Tuning an antibody Fv against a GrpB family protein

The target is a GrpB family protein from Bacilli: MRYLELINYQDSWPTEFDKTAKEIKVIFGDTASRIHHIGSTSIPGMMAKPTIDVLIEVQDISYVDALNTKMEVAGYIPRGENGIEGRRFFIKEEQQKRTHHVHVFQSGSDEINKHLAFRDYLIAFPNEAARYKQFKKDYIKGSSQDVAVYQQSKHNLVSELTENALKWRKSNE

The starting Fv, with its heavy chain (HC) and light chain (LC) each numbered sequentially, is: VH: QVQLVQSGAEVRKPGASVKVSCKASGDTKKSLFLSWVRQAPGQGLEWMGSIFTALNAVAYAQKFQGRVTITADESTSTAYMELSSLRSEDTAIYYCARLRSRTLTLVSWGKGTLVTVSS VL: DIQMTQSPSTLSASIGDRVTITCRASEGIYDSLAWYQQKPGKAPKLLIYKGSTLHSGAPSRFSGSGSGTDFTLTISSLQPDDFATYYCQQLYTGSKTFGGGTKLEIK

Predicted starting complex, target first:
């Protein structure tokens, strides 16, 4: 990672997602069953890198590679699985800044549930979201002098929040 | 399957506090996601806050921040809502309701607890 | 906090009428909206969630539509059991704001 820019929540992010979702729906058509806004930009009041994370649920992941050319015409770079088995990943950049991440999973994937539970839990419990926001604020103030400690602490916190979110989701299905 | 049984009506003077309970019965082995919602006479519904009992994770409406405390005792499957510095406009029926985590909707409601604040 | 504006505040209608109630959010909330029905002296009941999904056990004459800021609850053919007060609620932010309610009356 070069320069990580974290900014305050922008009221425009839901609208930017809506524009992206409409564009994706034209490209994917009936292949996409659902299109979700995920990640930190989907959580009101959360600090985030200004990169819109989109999760697309598809009926059959094997059909997505045939859409790569259409995605490229729309400015997205296909990255295949990019480290997560069963995912299709696309990125979009403008002026050398990452603007979009698009994650595609087959319906029923546990990855869909993890992303949605994380988002929904932090929306439902601002005190839990505040733990994550405070971690980001501390990073900006230069409390990350030890890069290895920072990275481990981020991983631990995100893992804990995800476990809490999944427990909450399962307990009240 | 889960039934919510609320404590009985309360009368308080301005400046006092009140603590309303909400006991879950039936299939109670699971932790609960509960909200408190109030309704003044002839008025609409007003969300006060929520709790996920297993983690003591709480959320409060900004209007009530600093006056409301929501807690739970998981050993008795009981949640509590305490409202302090009572005013006459706090006279209302106070409901507890169970939320579904996937939809964030209030799917099971208690009968409500009338709290009357009068001099 | 997101403000939820319901209209009308009171609506008179006859059995068999098609009834429409609206709810407007002060900001975009995607489809994160629920509708509740409340009869006098009773706790509310869930009718619709995610803007348009009918809750299990709610009558099929109820439907919801809309996304973003503008939402509609429709009763296709009004029945005697439908005279009640209806509330929308946004579920997008942690504040979970209700609309002011719409009282549906006979006539």
């Amino acid at each position: 990672m070069r320069y990580l820019e974290l900014i305050n929540y922008q009221d425009s992010w839901p609208t930017e997602f809506d524009k992206t979702a409409k564009e994706i729906k034209v490209i994917f058509g009936d292949t996409a069953s659902r299109i979700h806004h995920i990640g930190s930009t989907s959580i009101p009041g959360m600090m985030a890198k200004p990169t819109i994370d989109v999760l697309i649920e598809v009926q059959d992941i094997s059909y997505v590679d045939a859409l790569n050319t259409k995605m490229e015409v729309a400015g997205y770079i296909p990255r295949g699985e990019n480290g997560i088995e069963g995912r299709r990943f696309f990125i979009k950049e403008e002026q050398q800044k990452r603007t979009h991440h698009v994650h595609v999973f087959q319906s029923g994937s546990d990855e869909i549930n993890k992303h949605l539970a994380f988002r929904d839990y932090l929306i439902a419990f601002p005190n839990e979201a505040a733990r994550y926001k405070q971690f980001k604020k501390d990073y900006i103030k230069g409390s990350s002098q030890d890069v290895a400690v920072y990275q481990q602490s981020k991983h631990n916190l995100v893992s804990e929040l995800t476990e809490n979110a999944l427990k909450w989701r399962k307990s009240n299905e | 399957q889960v039934q919510l049984v609320q404590s009985g009506a309360e009368v308080r003077k301005p400046g006092a506090s009140v603590k309303v309970s909400c006991k879950a019965s039936g299939d109670t082995k699971k932790s609960l996601f509960l909200s408190w919602v109030r309704q003044a006479p002839g008025q609409g519904l007003e969300w006060m806050g929520s709790i996920f009992t297993a983690l003591n994770a709480v959320a409060y409406a900004q209007k009530f921040q600093g006056r409301v405390t929501i807690t739970a005792d998981e050993s008795t499957s009981t949640a509590y809502m305490e409202l302090s510095s009572l005013r006459s406009e706090d006279t209302a029926i106070y409901y507890c309701a169970r939320l579904r985590s996937r939809t964030l909707t209030l799917v099971s409601w208690g009968k409500g607890t009338l709290v009357t604040v009068s001099s | 906090d997101i403000q939820m504006t319901q209209s009308p505040s009171t609506l008179s209608a006859s059995i068999g009428d098609r009834v429409t109630i609206t709810c407007r959010a002060s900001e975009g909330i995607y489809d994160s909206l629920a509708w509740y029905q409340q009869k006098p002296g009773k706790a509310p009941k869930l009718l619709i969630y995610k803007g348009s999904t009918l809750h299990s056990g709610a009558p099929s004459r109820f439907s919801g539509s809309g996304s973003g800021t503008d939402f509609t609850l429709t009763i296709s053919s009004l029945q005697p059991d439908d005279f009640a007060t209806y509330y929308c609620q946004q579920l997008y932010t942690g504040s979970k704001t209700f609309g002011g309610g719409t009282k549906l009356e006979i006539k």

All structures and binding effects here are computed estimates that would need confirming by experiment.

1. Is the Fv a worse binder after LC Tyr92Asp than the starting sequence is? Yes, it is predicted to bind worse. LC Tyr92, in CDR-L3, hydrogen-bonds to the target's Tyr9 and rests against its Pro44. Aspartate does neither and only grazes target Ile123, while HC Ser101 trades a hydrogen bond to target Trp168 for one to the backbone of target Arg169. A short, charged side chain probably cannot replace the reach and flat surface of the ring. The starting design remains the parent sequence.

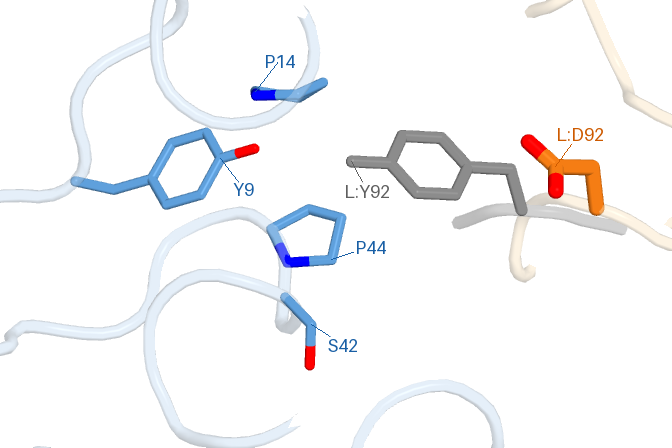
LC Tyr92Asp with target Tyr9, Pro14, Ser42 and Pro44, showing the old side chain in gray, the new one in orange and the target's residues in blue. Throughout, dashed lines are the polar contacts of just the one model drawn; the text counts only contacts that most of the models share.

2. If the HC Val58Thr mutant were made, would it lose its grip on the target? No, its modelled grip stays about the same. Valine and threonine are similar in size and shape, and at this CDR-H2 position both merely brush the target's Phe125 and Asn127. The new hydroxyl appears to have nothing useful to do, and the swap is not kept.

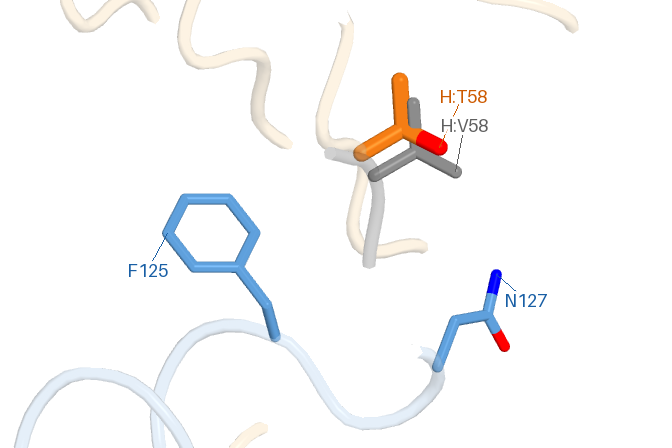
HC Val58Thr beside target Phe125 and Asn127.

3. Does HC Val58Thr/Ser101Ala improve or worsen binding? It worsens predicted binding, so the parent sequence stays. HC Ser101, in CDR-H3, hydrogen-bonds to the target's Trp168, including its backbone, and shares a backbone hydrogen bond with target Asn172. Alanine lies against Trp168 and neighbouring Arg169 but makes none of those bonds. HC Leu99 gains a backbone bond to Asn172, while HC Phe33 stops packing against that residue and HC Arg100 stops packing against target Glu173. Since HC Val58Thr is neutral alone and keeps its faint contacts, losing the serine hydroxyl is the likelier cause.

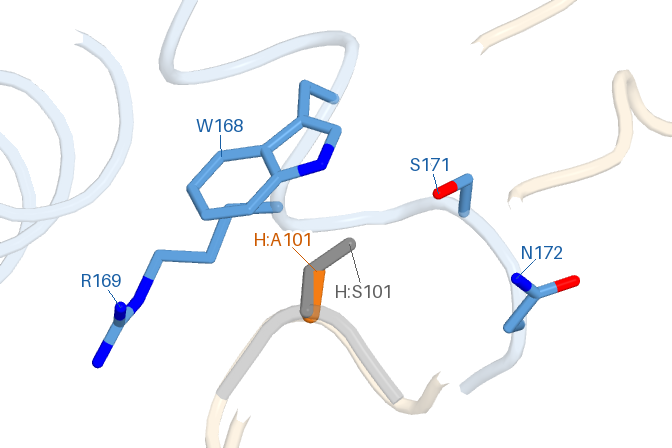
HC Ser101Ala with target Trp168, Arg169, Ser171 and Asn172.

4. Is complex formation favoured or disfavoured by HC Leu99Ile/LC Gly94Glu? It is strongly disfavoured in the prediction, and the pair is dropped. In the parent sequence, HC Leu99 in CDR-H3 just reaches target Asn172, and LC Gly94 in CDR-L3 skims target Ile123 and Pro126. The mutant has no reliable bound structure, so its contacts are unknown. Glutamate may force bulk and charge into a tight spot, or isoleucine's branching near the backbone may disturb CDR-H3.

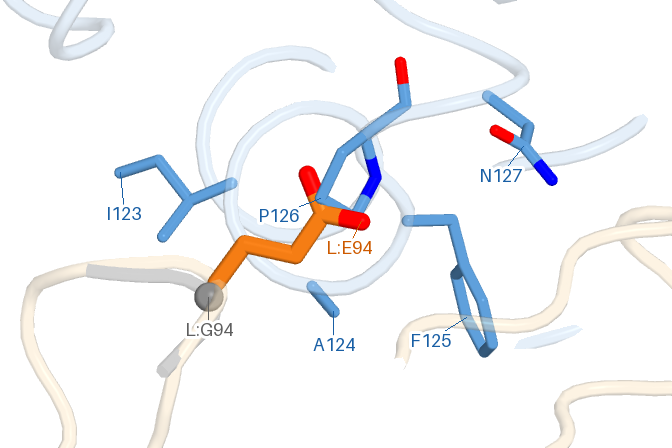
LC Gly94Glu, overlaid on the parent sequence's pose, with target Ile123, Ala124, Phe125, Pro126 and Asn127.

5. Does HC Arg100Asn/Ser101Ala make a worse binder than the parent sequence? No, it is expected to bind about as well. HC Arg100 lies against target Glu173 and bonds to its backbone, whereas asparagine here only grazes target Asn172. HC Ala101 gives up the serine's bonds but packs against target Trp168 and Arg169, bonding to the latter through its own backbone. HC Phe33 loses its hold on Asn172. The new backbone bond may offset some losses, though the contacts do not fully explain the tie. Neither swap is adopted.

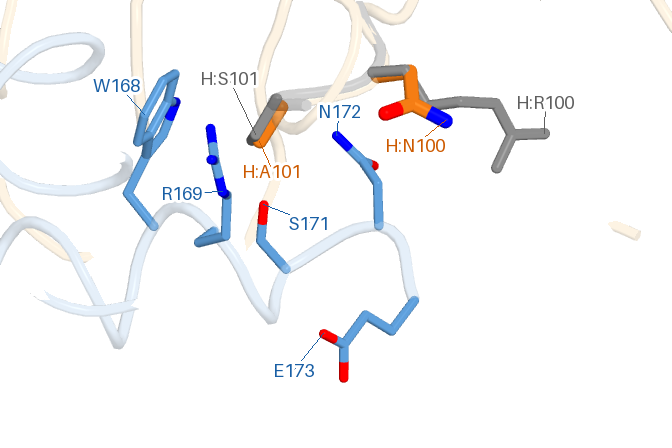
HC Arg100Asn/Ser101Ala with target Trp168, Arg169, Ser171, Asn172 and Glu173.

6. Would the HC Thr28Ile/Arg100Asn mutant lose grip on the target? Yes, its computed grip loosens, and it is set aside. HC position 28, in CDR-H1, makes no lasting contact as either residue. HC Asn100 leaves target Glu173 to pack against and hydrogen-bond with target Asn172. HC Ser101 gains bonds to target Arg169 and Asn172 but loses one to Trp168, and HC Phe33 lets go of Asn172. With gains and losses so mixed, the contacts give no clear reason for the decline, and an indirect effect of the isoleucine is possible.

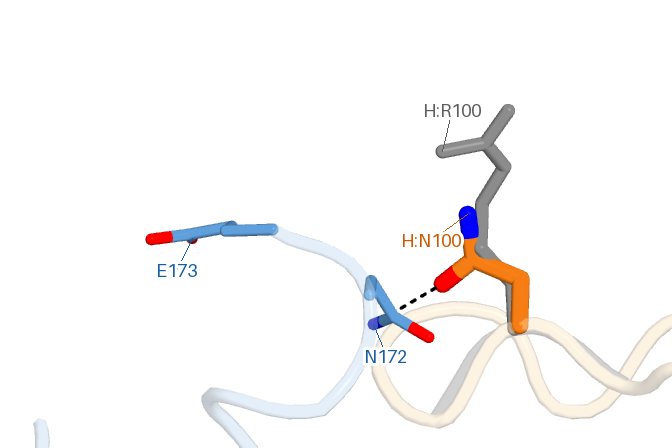
HC Arg100Asn with target Asn172 and Glu173.

7. Does HC Ser101Phe/LC Thr93Ile improve or worsen binding? It makes predicted binding much worse, and both swaps are discarded. HC Ser101 normally sits close against target Trp168 and Asn172, while LC Thr93 in CDR-L3 leans on target Pro44. No dependable binding arrangement emerges for the mutant. A phenyl ring plausibly overfills the serine's space as well as removing its hydroxyl, but the light-chain swap could contribute too.

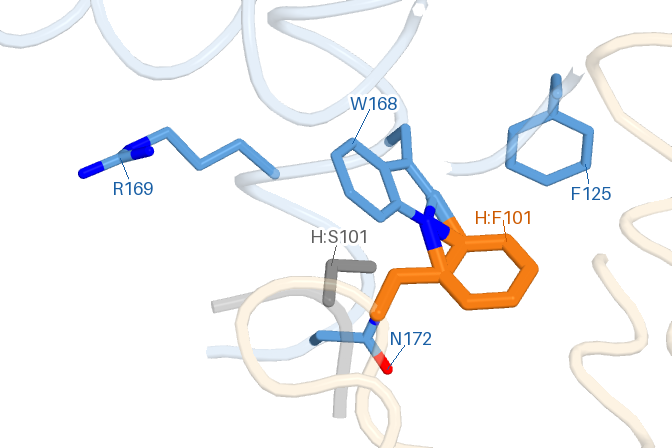
HC Ser101Phe with target Phe125, Trp168, Arg169 and Asn172.

8. Does HC Ala57Tyr/LC Tyr30Leu favour or disfavour the complex? The modelled complex is heavily disfavoured, so the parent sequence stands. HC Ala57, in CDR-H2, sets its methyl group against target Phe125. LC Tyr30, in CDR-L1, nestles against the target's Pro14, Phe17 and His37 and hydrogen-bonds to the histidine. The mutant cannot be placed on the target with confidence. Leucine lacks both the ring and the hydroxyl of LC Tyr30, and tyrosine may be too large at HC position 57, so either could be responsible.

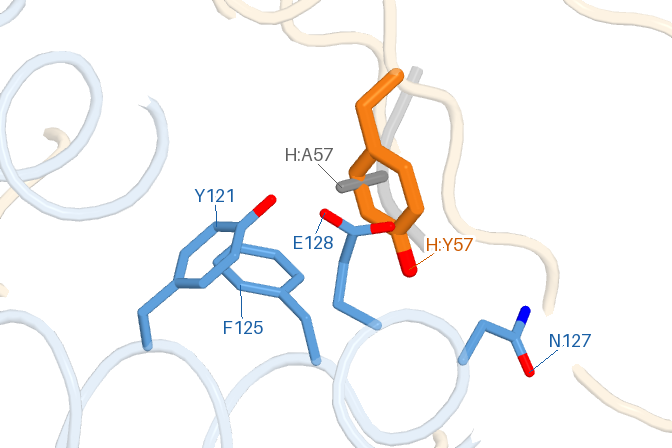
HC Ala57Tyr with target Tyr121, Phe125, Asn127 and Glu128.

9. Is the Fv a worse binder after HC Ile51Phe/Ala57Phe? Yes, it is predicted to bind far worse, and the pair is not retained. HC Ile51 has no consistent contact with the target, while HC Ala57 touches target Phe125. With phenylalanine at both CDR-H2 positions, no trustworthy bound structure appears. A ring at 57 could crowd Phe125, and one at 51 could distort the loop from within, but this mutant cannot separate the two.

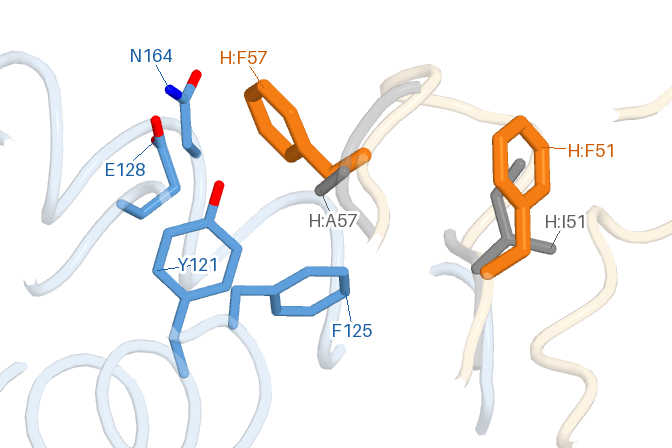
HC Ile51Phe/Ala57Phe with target Tyr121, Phe125, Glu128 and Asn164.

10. If HC Phe33Tyr/Arg102Met were made, would it lose grip? Yes, its grip is expected to loosen sharply, and it goes no further. HC Phe33, in CDR-H1, packs against target Phe125, Trp168 and Asn172, with a backbone bond to the last. HC Arg102, in CDR-H3, lies along target Arg169 despite their shared positive charge. Methionine would remove that repulsion, yet the mutant finds no convincing pose. Perhaps the tyrosine hydroxyl is poorly accommodated among the target's rings, or the arginine is more useful than its charge suggests.

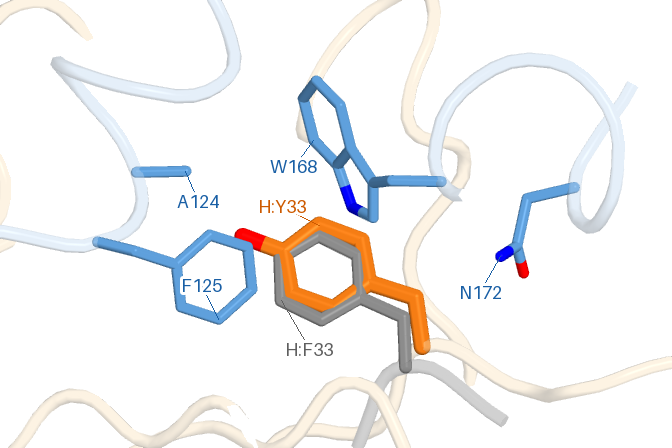
HC Phe33Tyr with target Ala124, Phe125, Trp168 and Asn172.

11. Does HC Ala54Gly/Arg100Asn improve or worsen binding? It improves predicted binding, and this mutant becomes the parent sequence. In CDR-H2, HC Ala54 only brushes target Lys167, but glycine forms a backbone hydrogen bond to it, and HC Leu55 now packs against the same lysine. HC Asn100 bonds to target Asn172 in place of the arginine's contacts with Glu173. HC Ser101 gains bonds to target Arg169 and loses one to Trp168, while HC Phe33 releases Asn172. Much the same rearrangement accompanies a decline in mutant 6, which hints that glycine's flexibility helps CDR-H2 settle closer, although neither swap is tested alone.

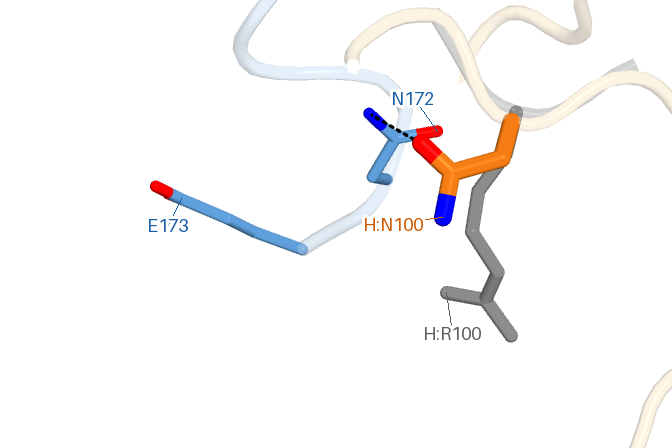
HC Arg100Asn alongside target Asn172 and Glu173.

12. Is complex formation favoured or disfavoured by LC Thr93Val/Gly94Leu? It is computed to be strongly disfavoured relative to the new parent sequence, which stays. Both original residues lightly touch target Ile123, and LC Thr93 also grazes target Pro44. The mutant's position on the target is too uncertain to read contacts from. As in mutant 4, a much larger residue replaces LC Gly94, suggesting limited room or a loop shape that suits a small residue. Both cases include a second swap, so that reading is tentative.

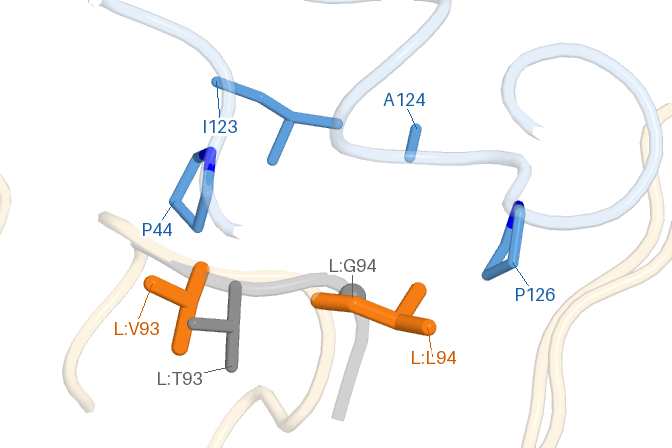
LC Thr93Val/Gly94Leu with target Pro44, Ile123, Ala124 and Pro126.

13. Does HC Phe33Leu/Asn100Tyr bind worse than the parent sequence? Yes, far worse by prediction, and it is rejected. Before the swaps, HC Phe33 packs against target Phe125 and Trp168, and HC Asn100 hydrogen-bonds to target Asn172. Afterwards there is no well-defined complex. Leucine may match those two aromatic side chains less well than a flat ring does, and tyrosine may be too bulky to take over the asparagine's bond.

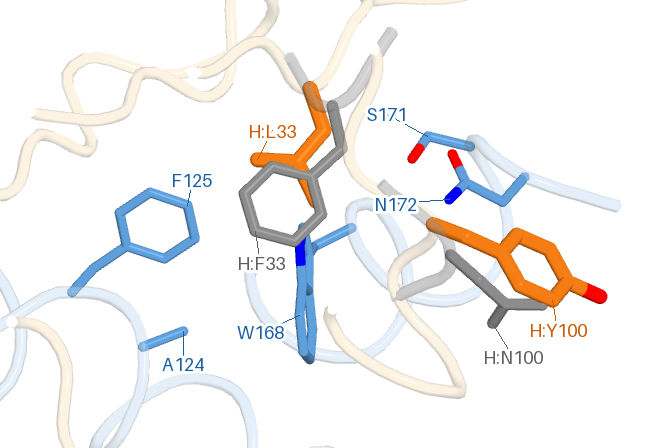
HC Phe33Leu/Asn100Tyr with target Ala124, Phe125, Trp168, Ser171 and Asn172.

14. Would the HC Ala57Val mutant lose grip on the target? No, its modelled grip tightens, and the swap joins the parent sequence. Valine keeps the contact with target Phe125 and also reaches target Glu128. Elsewhere, LC Lys50 no longer sits close to the like charge of target Arg34. This swap stands alone, so it earns the credit. Its two extra methyl groups probably fill space that alanine leaves empty, whereas the rings in mutants 8 and 9 may exceed the room available.

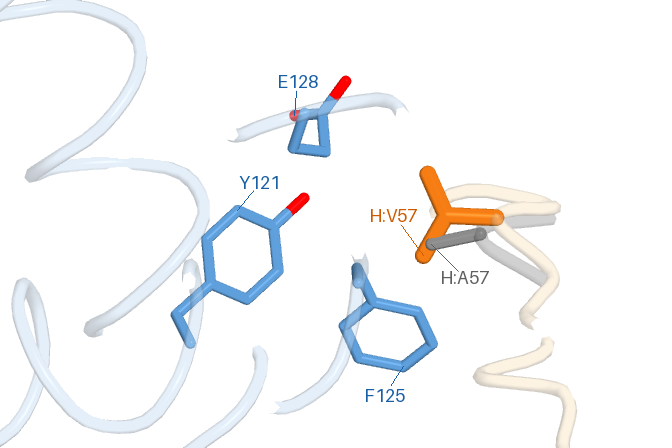
HC Ala57Val with target Tyr121, Phe125 and Glu128.

15. Does LC Ser32Tyr/Thr93Lys improve or worsen binding? It improves computed binding, and both swaps are carried forward. LC Ser32, in CDR-L1, has no stable contact, but tyrosine hydrogen-bonds to the target's Arg119 and Asp120 and packs against its Asp120 and Ile123. LC Lys93 rests on target Pro44 as threonine does. LC Tyr92 exchanges its bond to target Tyr9 for one to the backbone of Ser42 and adds packing against Ile123. Against these gains, HC Ala59 loses its packing with target Phe125, and LC Lys50 comes near the positive Arg119. The tyrosine's longer reach seems the best explanation, though the lysine's share is unknown.

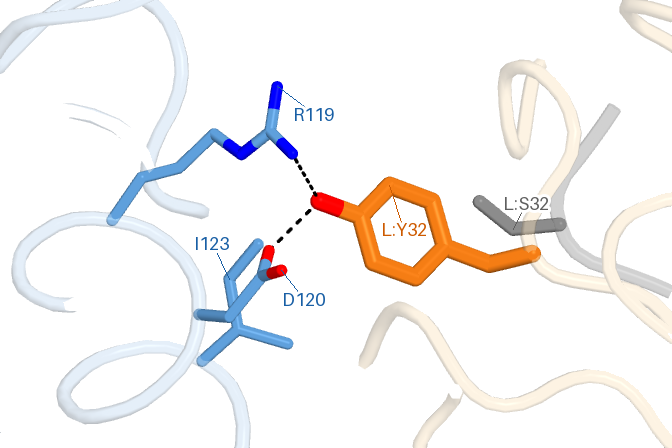
LC Ser32Tyr with target Arg119, Asp120 and Ile123.

16. Is the complex favoured or disfavoured by HC Lys29Pro/Val58Thr? Neither, as its predicted formation is essentially unaffected. HC Lys29, in CDR-H1, makes no persistent contact, and proline only just reaches target Ser171. HC Thr58 skims target Phe125 and Asn127 as valine does. HC Lys30 loses its hydrogen bond and packing with target Glu173, which suggests that this contact at the target's last residue contributes little. The parent sequence is unchanged.

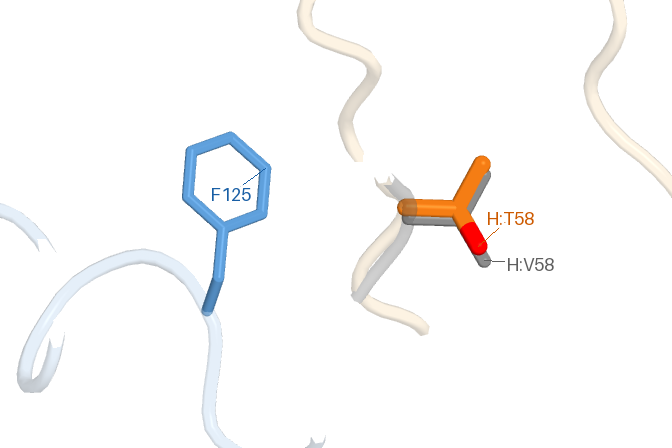
HC Val58Thr with target Phe125.

17. Is the Fv a worse binder after LC Gly94Ala? No, it is predicted to bind about the same. In the current parent sequence the glycine has no regular partner on the target. Alanine adds a glancing touch on target Pro126, while LC Lys93 loses its packing against target Pro44. A methyl group appears to be tolerated here without offering any advantage, so glycine stays.

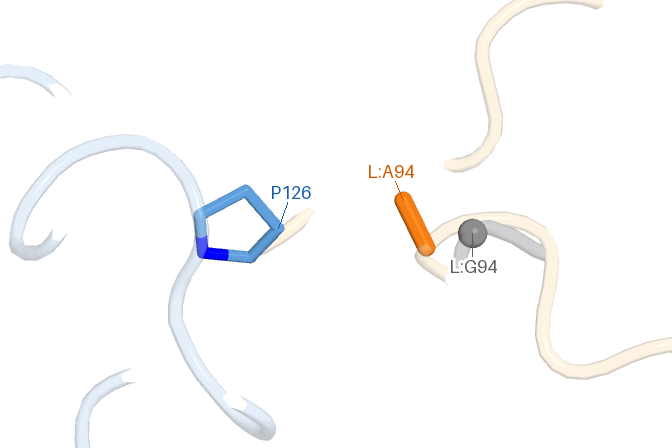
LC Gly94Ala with target Pro126.

The best design overall is mutant 15, which carries HC Ala54Gly/Ala57Val/Arg100Asn and LC Ser32Tyr/Thr93Lys. It is predicted to bind far better than the starting Fv, and its interface is modelled with confidence.

Its sequence is: VH: QVQLVQSGAEVRKPGASVKVSCKASGDTKKSLFLSWVRQAPGQGLEWMGSIFTGLNVVAYAQKFQGRVTITADESTSTAYMELSSLRSEDTAIYYCARLNSRTLTLVSWGKGTLVTVSS VL: DIQMTQSPSTLSASIGDRVTITCRASEGIYDYLAWYQQKPGKAPKLLIYKGSTLHSGAPSRFSGSGSGTDFTLTISSLQPDDFATYYCQQLYKGSKTFGGGTKLEIK

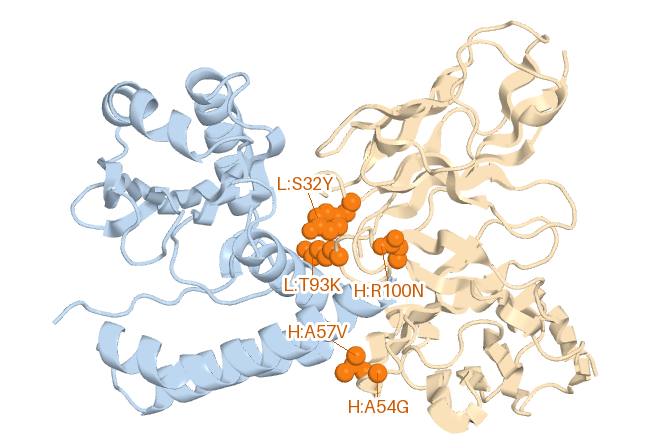
The whole final complex, with the target in pale blue, the binder in pale orange and the side chains that differ from the start as orange spheres.

On this target, the predictions favour a heavy chain that covers the target's Phe125 and Trp168 with aromatic and hydrophobic side chains. HC Phe33 and Phe52 touch both, HC Leu104 meets Trp168, and a compact valine at HC position 57 spans target Phe125 and Glu128. HC Gly54 and Leu55 engage target Lys167, while small polar residues, HC Asn100 and Ser101, supply hydrogen bonds around target Trp168, Arg169 and Asn172.

On the light chain they favour tyrosines, which can pack and hydrogen-bond at once: LC Tyr30 at the target's Pro14, Phe17 and His37, LC Tyr32 at its Arg119, Asp120 and Ile123, and LC Tyr92 at its Ser42, Pro44 and Ile123.

They argue against aspartate at LC position 92 and give no reason to trade away the hydroxyl of HC Ser101. They also caution against rings at HC positions 51, 57, 100 and 101, large residues at LC position 94, and replacing HC Phe33 or LC Tyr30, although those warnings all come from paired swaps. Added bulk looks most promising where it reaches unused target surface and leaves the close-fitting contacts intact.